The surface in play here is a helical face of calpain-7 from the coral Paramuricea clavata: greasy side chains form its middle, with charged and polar ones scattered among them. The binder is a nanobody, a single antibody domain that reaches its target mostly through three variable loops, CDR1, CDR2 and CDR3. Calpain-7 belongs to the calpain family of proteases, and the chain used here may be only one domain of it.

Everything below, structures and outcomes alike, is computed at the modelled interface; nothing has been measured in a lab.

Target, calpain-7: MVDIQSLCDDGRKFATEAVKYDEAGDIEQAIFFYSEASDALLKAWSVDNSLNIRSKVENYIARAEELYQHKGNDSVKKPLKSSQQVGDSTSFLFII

Starting nanobody: QVQLQESGGGLVQAGGSLRLSCAASGTIFRKNSMGWYRQAPGKEREFVATIFILGITYYADSVKGRFTISRDNAKNTVYLQMNSLKPEDTAVYYCAVIKRGFDDVAYWGQGTQVTVSS

Folding the sequences together gives this model.
């Protein structure tokens, strides 16, 4: 039997790590942990669709994909909107 | 011009398996999530599975555990492996290019018929 609470807890922990590495500019670790967070939360959501986590997963996946697109750039800077994500949207996304 | 080339549909007995394929242009494939939808006669088109650029997957409840979506980046192809097929799986299956999120479909394939006989 899948433990939904454990999956949600894992999702929160991985998302916390993802933001930490994102803020530190460690793009590869940020991508990894956003992906792990998304995977855990999607497993939970597939068992209980009443969980209000769809937008959080969409945002984590979108951020991981954005970072992936910039991975090979000489100027590895956060996009103009990333400071808003870290300050407002990103912090909110990790409070589940 | 987006080209989605679906294949692998057909007639199969209940309990059987099929593998659907959908080839896309390399640019479309690399920049987008890909998915499968299906439409049975007289019903609305429904979600089956999505695979994101980074390989994360998500499935409709009705197919979870029986269907597997995968992608082959070398061939710019997305697959749907369908096992333990039931008559209720009979539908036209559509490959889709997903622009954003889970369900913002930008382009549809022409569809391939899957018929599961009892």
């Amino acid at each position: 039997m899948v433990d939904i609470q454990s999956l949600c807890d894992d999702g929160r922990k991985f998302a916390t790590e993802a933001v930490k590495y994102d803020e530190a500019g460690d793009i590869e670790q940020a991508i990894f942990f956003y992906s792990e967070a998304s995977d855990a939360l999607l497993k939970a959501w597939s068992v209980d669709n009443s969980l209000n986590i769809r937008s959080k997963v969409e945002n984590y996946i979108a951020r991981a994909e954005e970072l992936y697109q910039h991975k090979g750039n000489d100027s590895v800077k956060k996009p103009l909107k990333s400071s808003q994500q870290v300050g407002d949207s990103t912090s909110f996304l990790f409070i589940i | 011009q987006v080209q989605l080339q679906e294949s692998g549909g057909g007639l199969v007995q209940a309990g059987g398996s099929l593998r659907l394929s959908c080839a896309a242009s390399g640019t479309i494939f690399r920049k987008n999530s890909m998915g499968w939808y299906r439409q049975a006669p007289g019903k609305e088109r429904e979600f089956v599975a999505t695979i994101f650029i980074l390989g994360i997957t998500y499935y409709a409840d009705s197919v979870k555990g029986r269907f597997t979506i995968s992608r082959d980046n070398a061939k710019n192809t997305v697959y749907l492996q369908m096992n333990s097929l039931k008559p209720e799986d009979t539908a036209v299956y559509y490959c889709a290019v997903i622009k954003r999120g889970f369900d913002d479909v930008a382009y549809w394939g022409q569809g391939t018929q899957v018929t599961v006989s009892s």

Residues are numbered straight along each chain, not by an antibody numbering scheme.

In the starting model, CDR2 does much of the covering. Binder Phe52 sits against target Ile61, Ile53 against Glu65, and Leu54 against Ala64, Glu65 and Tyr68. Ile56 touches Ser35 and Ile61, while Tyr58 reaches Leu42, Trp45 and Ser46. From CDR3, Phe102 nestles among Leu42, Trp45, Arg54, Val57 and Glu58, and its neighbor Asp103 forms a salt bridge with Arg54. The framework residue Lys64 adds a hydrogen bond to Ser46. This design is the first current lead, and each step is compared with whichever design holds that place.

The first step is the mutation Asp103→Arg in CDR3. The old aspartate pairs its negative charge with the positive charge of target Arg54. The variant underperforms the current lead in silico, so the lead stays. The model finds no dependable placement for the new arginine. A likely reason is charge: an arginine facing Arg54 puts two positive groups near each other where there was an attractive pair.

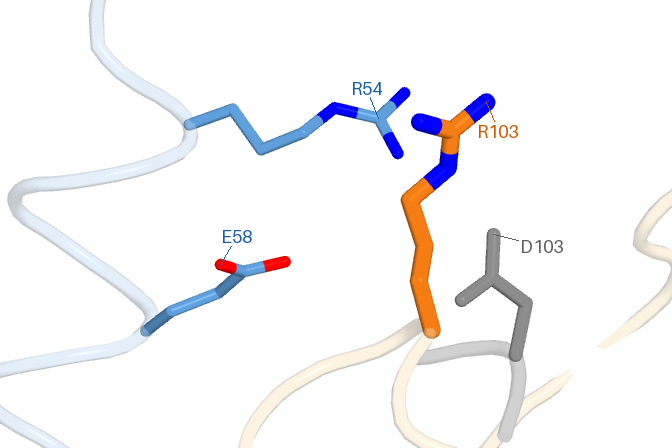
Asp103→Arg beside target residues Arg54 and Glu58, with the old side chain in gray, the new one in orange and the target's residues in blue. Throughout, dashed lines are the polar contacts of just the one model drawn; the text counts only contacts that most of the models share.

Next comes Leu54→Asn in CDR2. Leu54 lies against Ala64, Glu65 and Tyr68 of the target, giving this loop a nonpolar foothold. With asparagine the design ranks far lower, and the lead is unchanged. The position of Asn54 is not predicted with any confidence, so there are no new contacts to read. Asparagine is polar and offers less greasy surface, which probably suits this patch poorly.

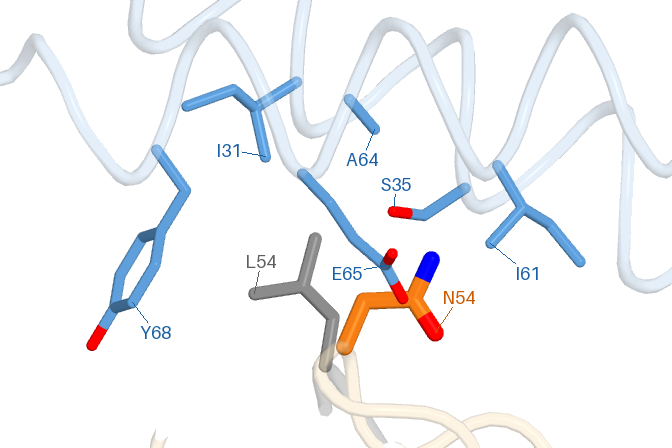
Leu54→Asn, laid onto the earlier design's pose, near target residues Ile31, Ser35, Ile61, Ala64, Glu65 and Tyr68.

Two positions along the same loop, the mutation is Ile56→Met. Isoleucine here touches target Ser35 and Ile61. The methionine version outperforms its parent in silico and becomes the current lead. Met56 keeps both of those neighbors and adds Asp39. Methionine is long, flexible and still nonpolar, so the predicted gain may come from its extra reach.

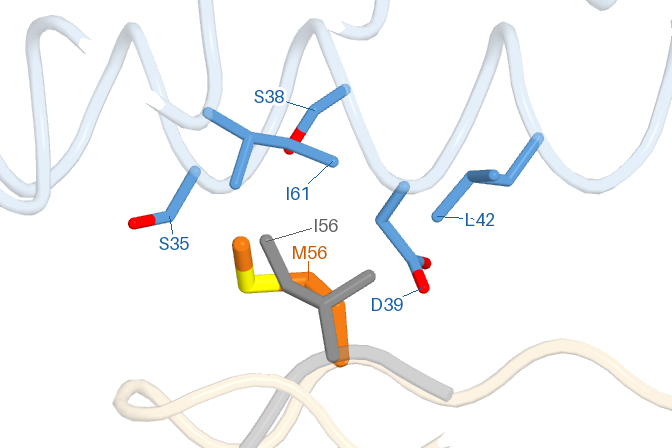
Ile56→Met with target residues Ser35, Ser38, Asp39, Leu42 and Ile61.

Position 54 comes up again with Leu54→Phe. The leucine in the lead still has its three neighbors, Ala64, Glu65 and Tyr68. This time there is a large predicted gain, and the phenylalanine is carried forward. Phe54 holds all three and also meets Ile31, Ser35 and Ile61. Around it, binder Ile53 picks up Gln69 and Phe102 picks up Ile61, although Met56 lets go of Ile61, Tyr58 loses Trp45 and Ser46, and Asp103 now sits near the like-charged Glu58. The broad aromatic ring plausibly covers more of this patch than leucine can, enough to outweigh those losses.

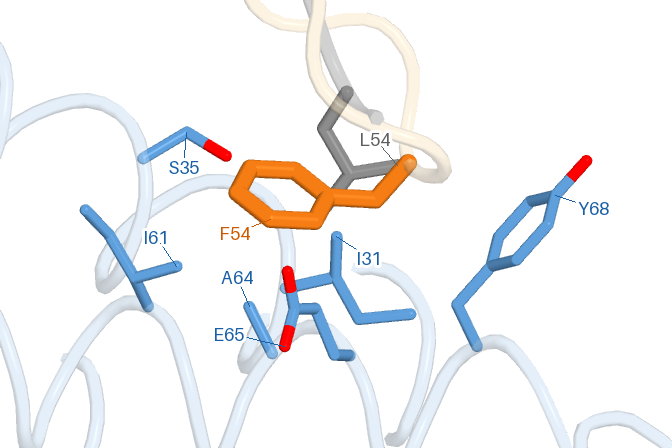
Leu54→Phe with target residues Ile31, Ser35, Ile61, Ala64, Glu65 and Tyr68.

The following step is Asp103→Glu, which keeps the negative charge but lengthens the side chain. In the current lead, Asp103 bridges to target Arg54 and lies close to Glu58. The glutamate variant ranks lower, and aspartate remains. Curiously, Glu103 still makes the salt bridge and is no longer noted near Glu58, so the contacts do not account for the loss. Perhaps the longer side chain simply fits less well here.

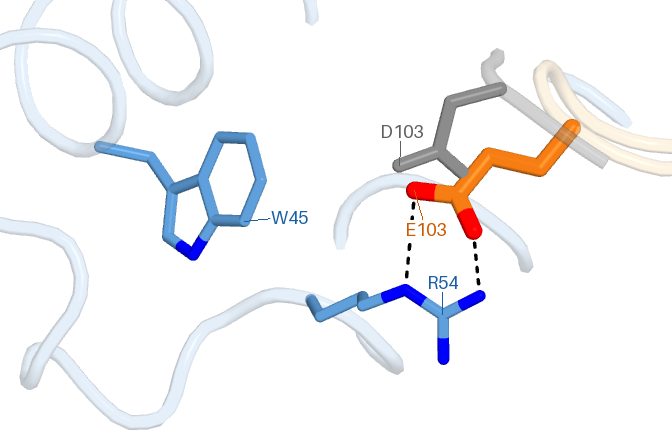
Asp103→Glu beside target residues Trp45 and Arg54.

Phe54→Trp exchanges one aromatic for a larger one. The phenylalanine touches Ile31, Ser35, Ile61, Ala64, Glu65 and Tyr68 on the target. The two designs come out about level, and the lead keeps its phenylalanine. Trp54 meets the same six residues and adds a hydrogen bond to Ser35. Since phenylalanine already covers the patch, the additional size and the extra bond may have little left to improve.

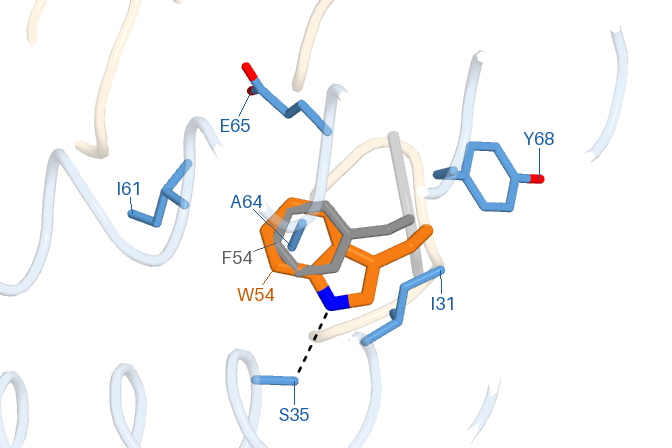
Phe54→Trp with target residues Ile31, Ser35, Ile61, Ala64, Glu65 and Tyr68.

The mutation Arg30→Gln moves attention to CDR1, at the edge of the interface. Arg30 has only a marginal contact with target Gln69. Swapping it leaves the ranking essentially where it was, and the lead does not change. Gln30 has no lasting contact with the target. A side chain that contributes so little can probably be replaced by another polar one at little modelled cost.

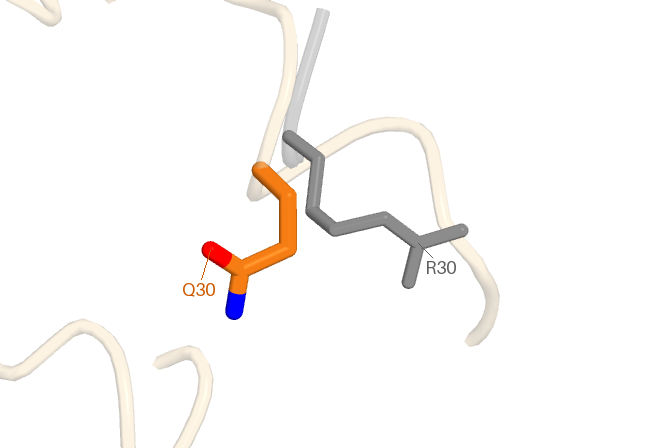
Arg30→Gln, with no target residue close enough to be drawn.

Also in CDR1 is Ser33→Ala. Serine makes a hydrogen bond to target Glu65, and alanine cannot do that through its side chain. Even so, the alanine version ranks higher and takes over as the current lead. Ala33 keeps only a faint touch on Glu65. The listed contacts would not foretell this result. One possibility is that the serine's polar group costs more to bury than its hydrogen bond repays.

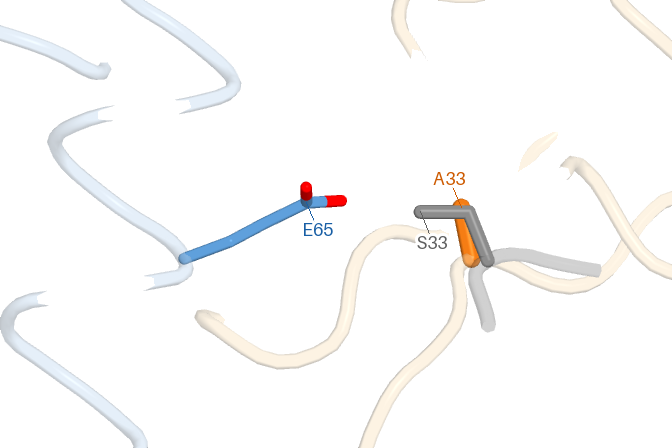
Ser33→Ala beside target residue Glu65.

Phe54→Leu returns leucine to CDR2, now within the improved background. The phenylalanine being replaced spans Ile31, Ser35, Ile61, Ala64, Glu65 and Tyr68. The result is a large predicted loss, and the lead stands. Leu54 reaches only Ala64 and Tyr68. Elsewhere, Phe52 gains Leu42, Met56 gains Ile61 and Tyr58 gains Ser46, but Ile53 gives up Gln69, Phe102 gives up Ile61, and Asp103 is no longer near Glu58. The smaller, non-aromatic side chain likely leaves too much of the patch uncovered.

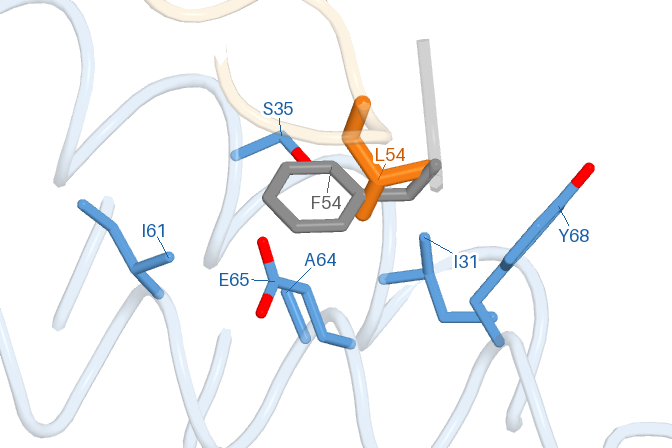
Phe54→Leu with target residues Ile31, Ser35, Ile61, Ala64, Glu65 and Tyr68.

Now two mutations arrive together: Phe52→Leu in CDR2 and Asp103→Asn in CDR3. Phe52 rests on target Ile61, and Asp103 has its salt bridge with Arg54 while lying near Glu58. The pair falls far below the current lead, which is kept. Neither new side chain gets a reliable placement. One mutation gives up an aromatic ring and the other a charge; either could hurt, and this step cannot tell them apart.

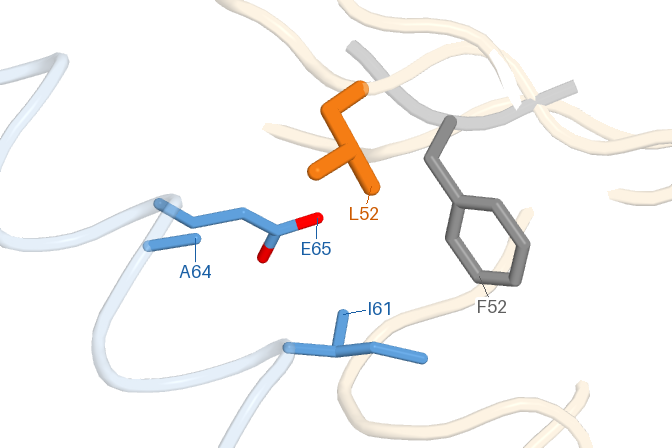
Phe52→Leu, from the double mutant, near target residues Ile61, Ala64 and Glu65.

Phe52→Leu appears again, paired with Met56→Lys. In the lead, Phe52 touches Ile61, and Met56 lies along Ser35, Ser38 and Asp39. This combination also ranks far lower, leaving the lead in place. Yet Leu52 touches Ile61 and Glu65, and Lys56 forms a salt bridge with Asp39. Meanwhile Phe54 loses Ile61 and Phe102 loses Glu58. The new charge pair evidently does not rescue the design, perhaps because nonpolar cover is lost, though the blame cannot be divided between the two mutations.

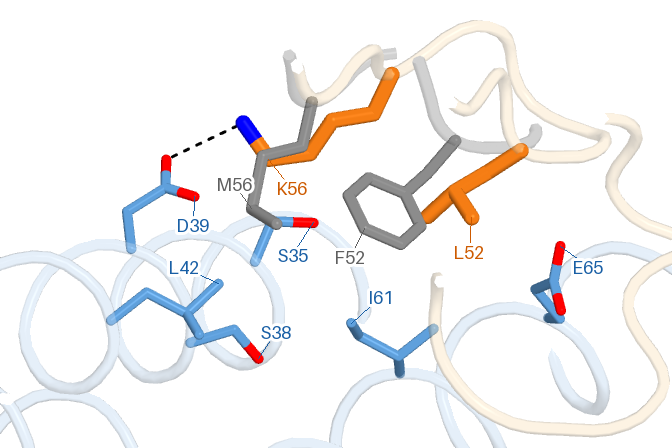
Met56→Lys and Phe52→Leu with target residues Ser35, Ser38, Asp39, Leu42, Ile61 and Glu65.

Another pair follows: Ile53→Tyr in CDR2 and Asp103→Trp in CDR3. Ile53 contacts Glu65, Tyr68 and Gln69; Asp103 bridges to Arg54, with Glu58 nearby. Together they score no clear change, and the lead is retained. Tyr53 keeps only Tyr68, whereas Trp103 spreads over Leu42, Trp45, Ile53, Arg54, Val57 and Glu58 of the target. Binder Lys31 trades its backbone hydrogen bond to Gln69 for side-chain packing, Phe54 loses Ser35, and Phe102 loses Trp45. Broad aromatic contact may be making up for the missing salt bridge, but the effects of the two mutations remain entangled.

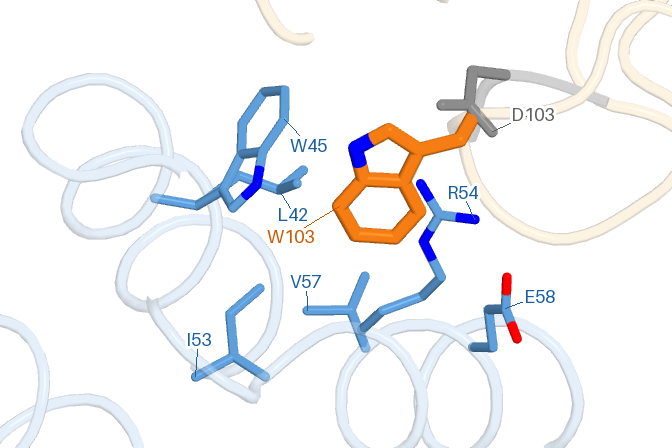
Asp103→Trp, from the double mutant, with target residues Leu42, Trp45, Ile53, Arg54, Val57 and Glu58.

The next pair is Lys31→Ile in CDR1 with Phe102→Tyr in CDR3. Lys31 makes a hydrogen bond to target Gln69 through its backbone, and Phe102 sits among Leu42, Trp45, Arg54, Val57, Glu58 and Ile61. The double mutant underperforms by a wide margin in silico, and the lead holds. Neither replacement is placed with confidence. Tyrosine brings a polar hydroxyl into a largely greasy setting, which may be unwelcome, but the change at Lys31 could matter as well.

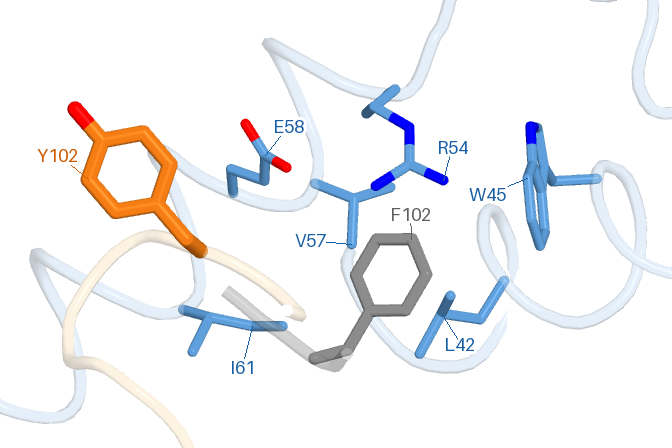
Phe102→Tyr, from the double mutant and laid onto the earlier design's pose, with target residues Leu42, Trp45, Arg54, Val57, Glu58 and Ile61.

This step contains Phe52→Leu alone. The phenylalanine has a single listed partner, target Ile61. Without any companion mutation, the change still brings a large predicted loss, and Phe52 stays. Leu52 continues to touch Ile61, but Lys31 loses its backbone hydrogen bond to Gln69, Phe54 loses Ile61, and Phe102 loses Glu58. Losing the aromatic ring probably disturbs its surroundings more than its own contact suggests. It also means that this mutation is enough by itself to sink a design, so the two earlier pairs containing it say little about their partners.

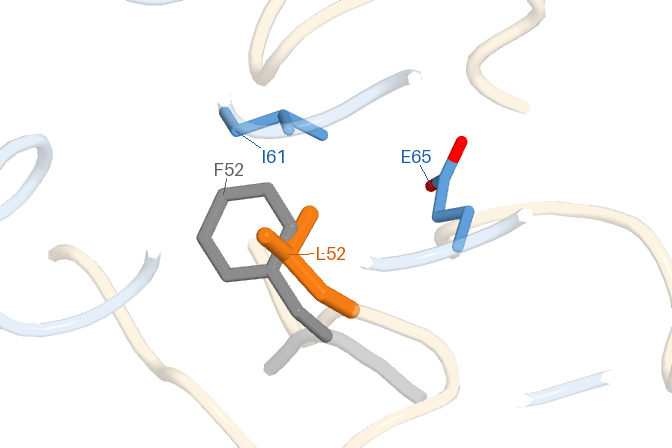
Phe52→Leu beside target residues Ile61 and Glu65.

Tyr58→Arg and Phe102→Trp come as a pair, one in CDR2 and one in CDR3. Tyr58 touches target Leu42; Phe102 covers Leu42, Trp45, Arg54, Val57, Glu58 and Ile61. The double mutant outperforms the current lead and replaces it. Arg58 keeps Leu42, while Trp102 gains Ile53 and gives up Glu58. In addition, Met56 regains Ile61, binder Arg100 now lies against Glu58, and Asp103 is no longer close to that glutamate. The larger aromatic at 102 may help, but with both mutations present, neither can claim the gain.

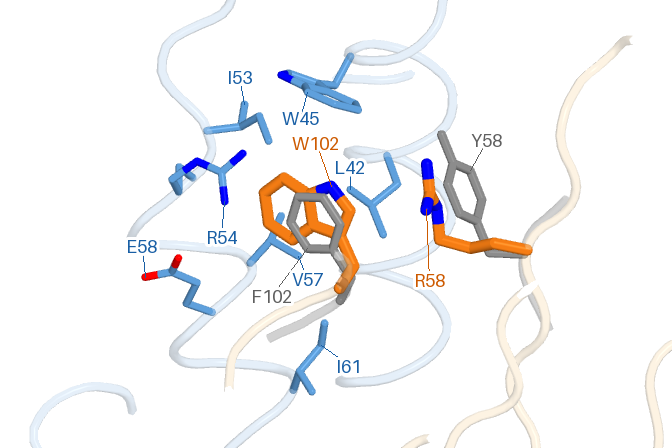
Phe102→Trp and Tyr58→Arg with target residues Leu42, Trp45, Ile53, Arg54, Val57, Glu58 and Ile61.

With that lead in place, the mutations are Arg30→Pro in CDR1 and Asp103→Val in CDR3. Arg30 only grazes Gln69, while Asp103 has its salt bridge with Arg54. The pair ranks far lower, and the lead is unchanged. Pro30 still just grazes Gln69, and Val103 rests on Leu42. Binder Asp104 takes up a salt bridge with Arg54, and Trp102 gains Glu58 but loses Ile61; Met56 also loses Ile61, and Arg100 loses Glu58. Removing the charge at 103 may unsettle this region, though proline, with its rigid backbone, could equally be responsible.

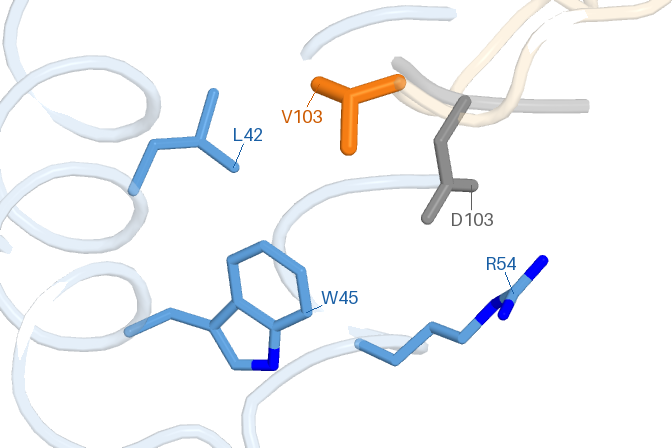
Asp103→Val, from the double mutant, with target residues Leu42, Trp45 and Arg54.

The mutation Phe54→Asn puts a small polar side chain in the middle of CDR2. Phe54 still spans Ile31, Ser35, Ile61, Ala64, Glu65 and Tyr68. The variant falls far behind in the ranking, and the lead keeps its phenylalanine. The model gives no trustworthy position for Asn54. As with the earlier asparagine at this site, too little nonpolar surface is the probable reason.

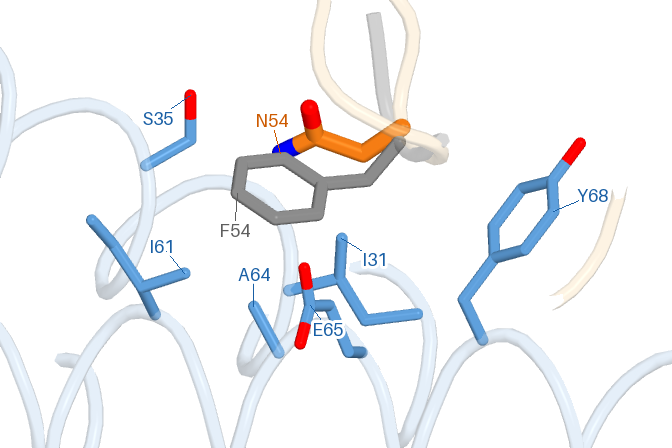
Phe54→Asn, laid onto the earlier design's pose, with target residues Ile31, Ser35, Ile61, Ala64, Glu65 and Tyr68.

That closes the series. The overall best is the design carrying Ser33→Ala, Leu54→Phe, Ile56→Met, Tyr58→Arg and Phe102→Trp, and it ranks far higher than the starting nanobody.

Final design: QVQLQESGGGLVQAGGSLRLSCAASGTIFRKNAMGWYRQAPGKEREFVATIFIFGMTRYADSVKGRFTISRDNAKNTVYLQMNSLKPEDTAVYYCAVIKRGWDDVAYWGQGTQVTVSS

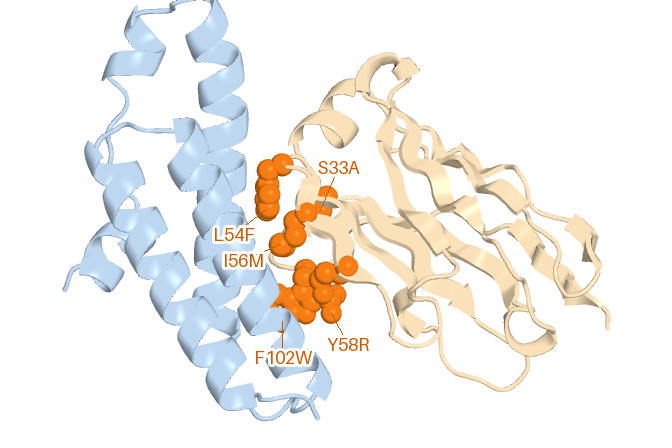
The whole final complex, with the target in pale blue, the binder in pale orange and the side chains that differ from the start as orange spheres.

What do the predictions favor against this face of calpain-7? Above all, a large aromatic at binder position 54, spread across Ile31, Ser35, Ile61, Ala64, Glu65 and Tyr68. Phenylalanine and tryptophan are about equal there, leucine is much weaker, and asparagine does badly in both backgrounds. Position 52 also wants its phenylalanine beside Ile61, since leucine alone causes a large predicted loss. At 56, methionine is preferred to isoleucine; lysine was seen only alongside the harmful change at 52, so its own effect is unknown.

In CDR3, position 102 favors a broad nonpolar aromatic among Leu42, Trp45, Arg54 and Val57. Tryptophan appears in the best design, but it arrived with Arg58, and tyrosine failed only in company with another mutation. Aspartate at 103 is the safest choice opposite Arg54: arginine and glutamate each rank lower on their own. The charge is not strictly required, because tryptophan there, paired with Tyr53, roughly holds level.

At the edges, alanine is favored over serine at 33, and position 30 tolerates glutamine, while proline there remains doubtful. Arg100, which in the final model forms a salt bridge with Glu58, was never varied. The things to avoid are small or polar side chains at 54, loss of the ring at 52, and a positive charge facing Arg54. A new hydrogen bond or salt bridge is no guarantee of a better predicted interface if the greasy cover around it suffers.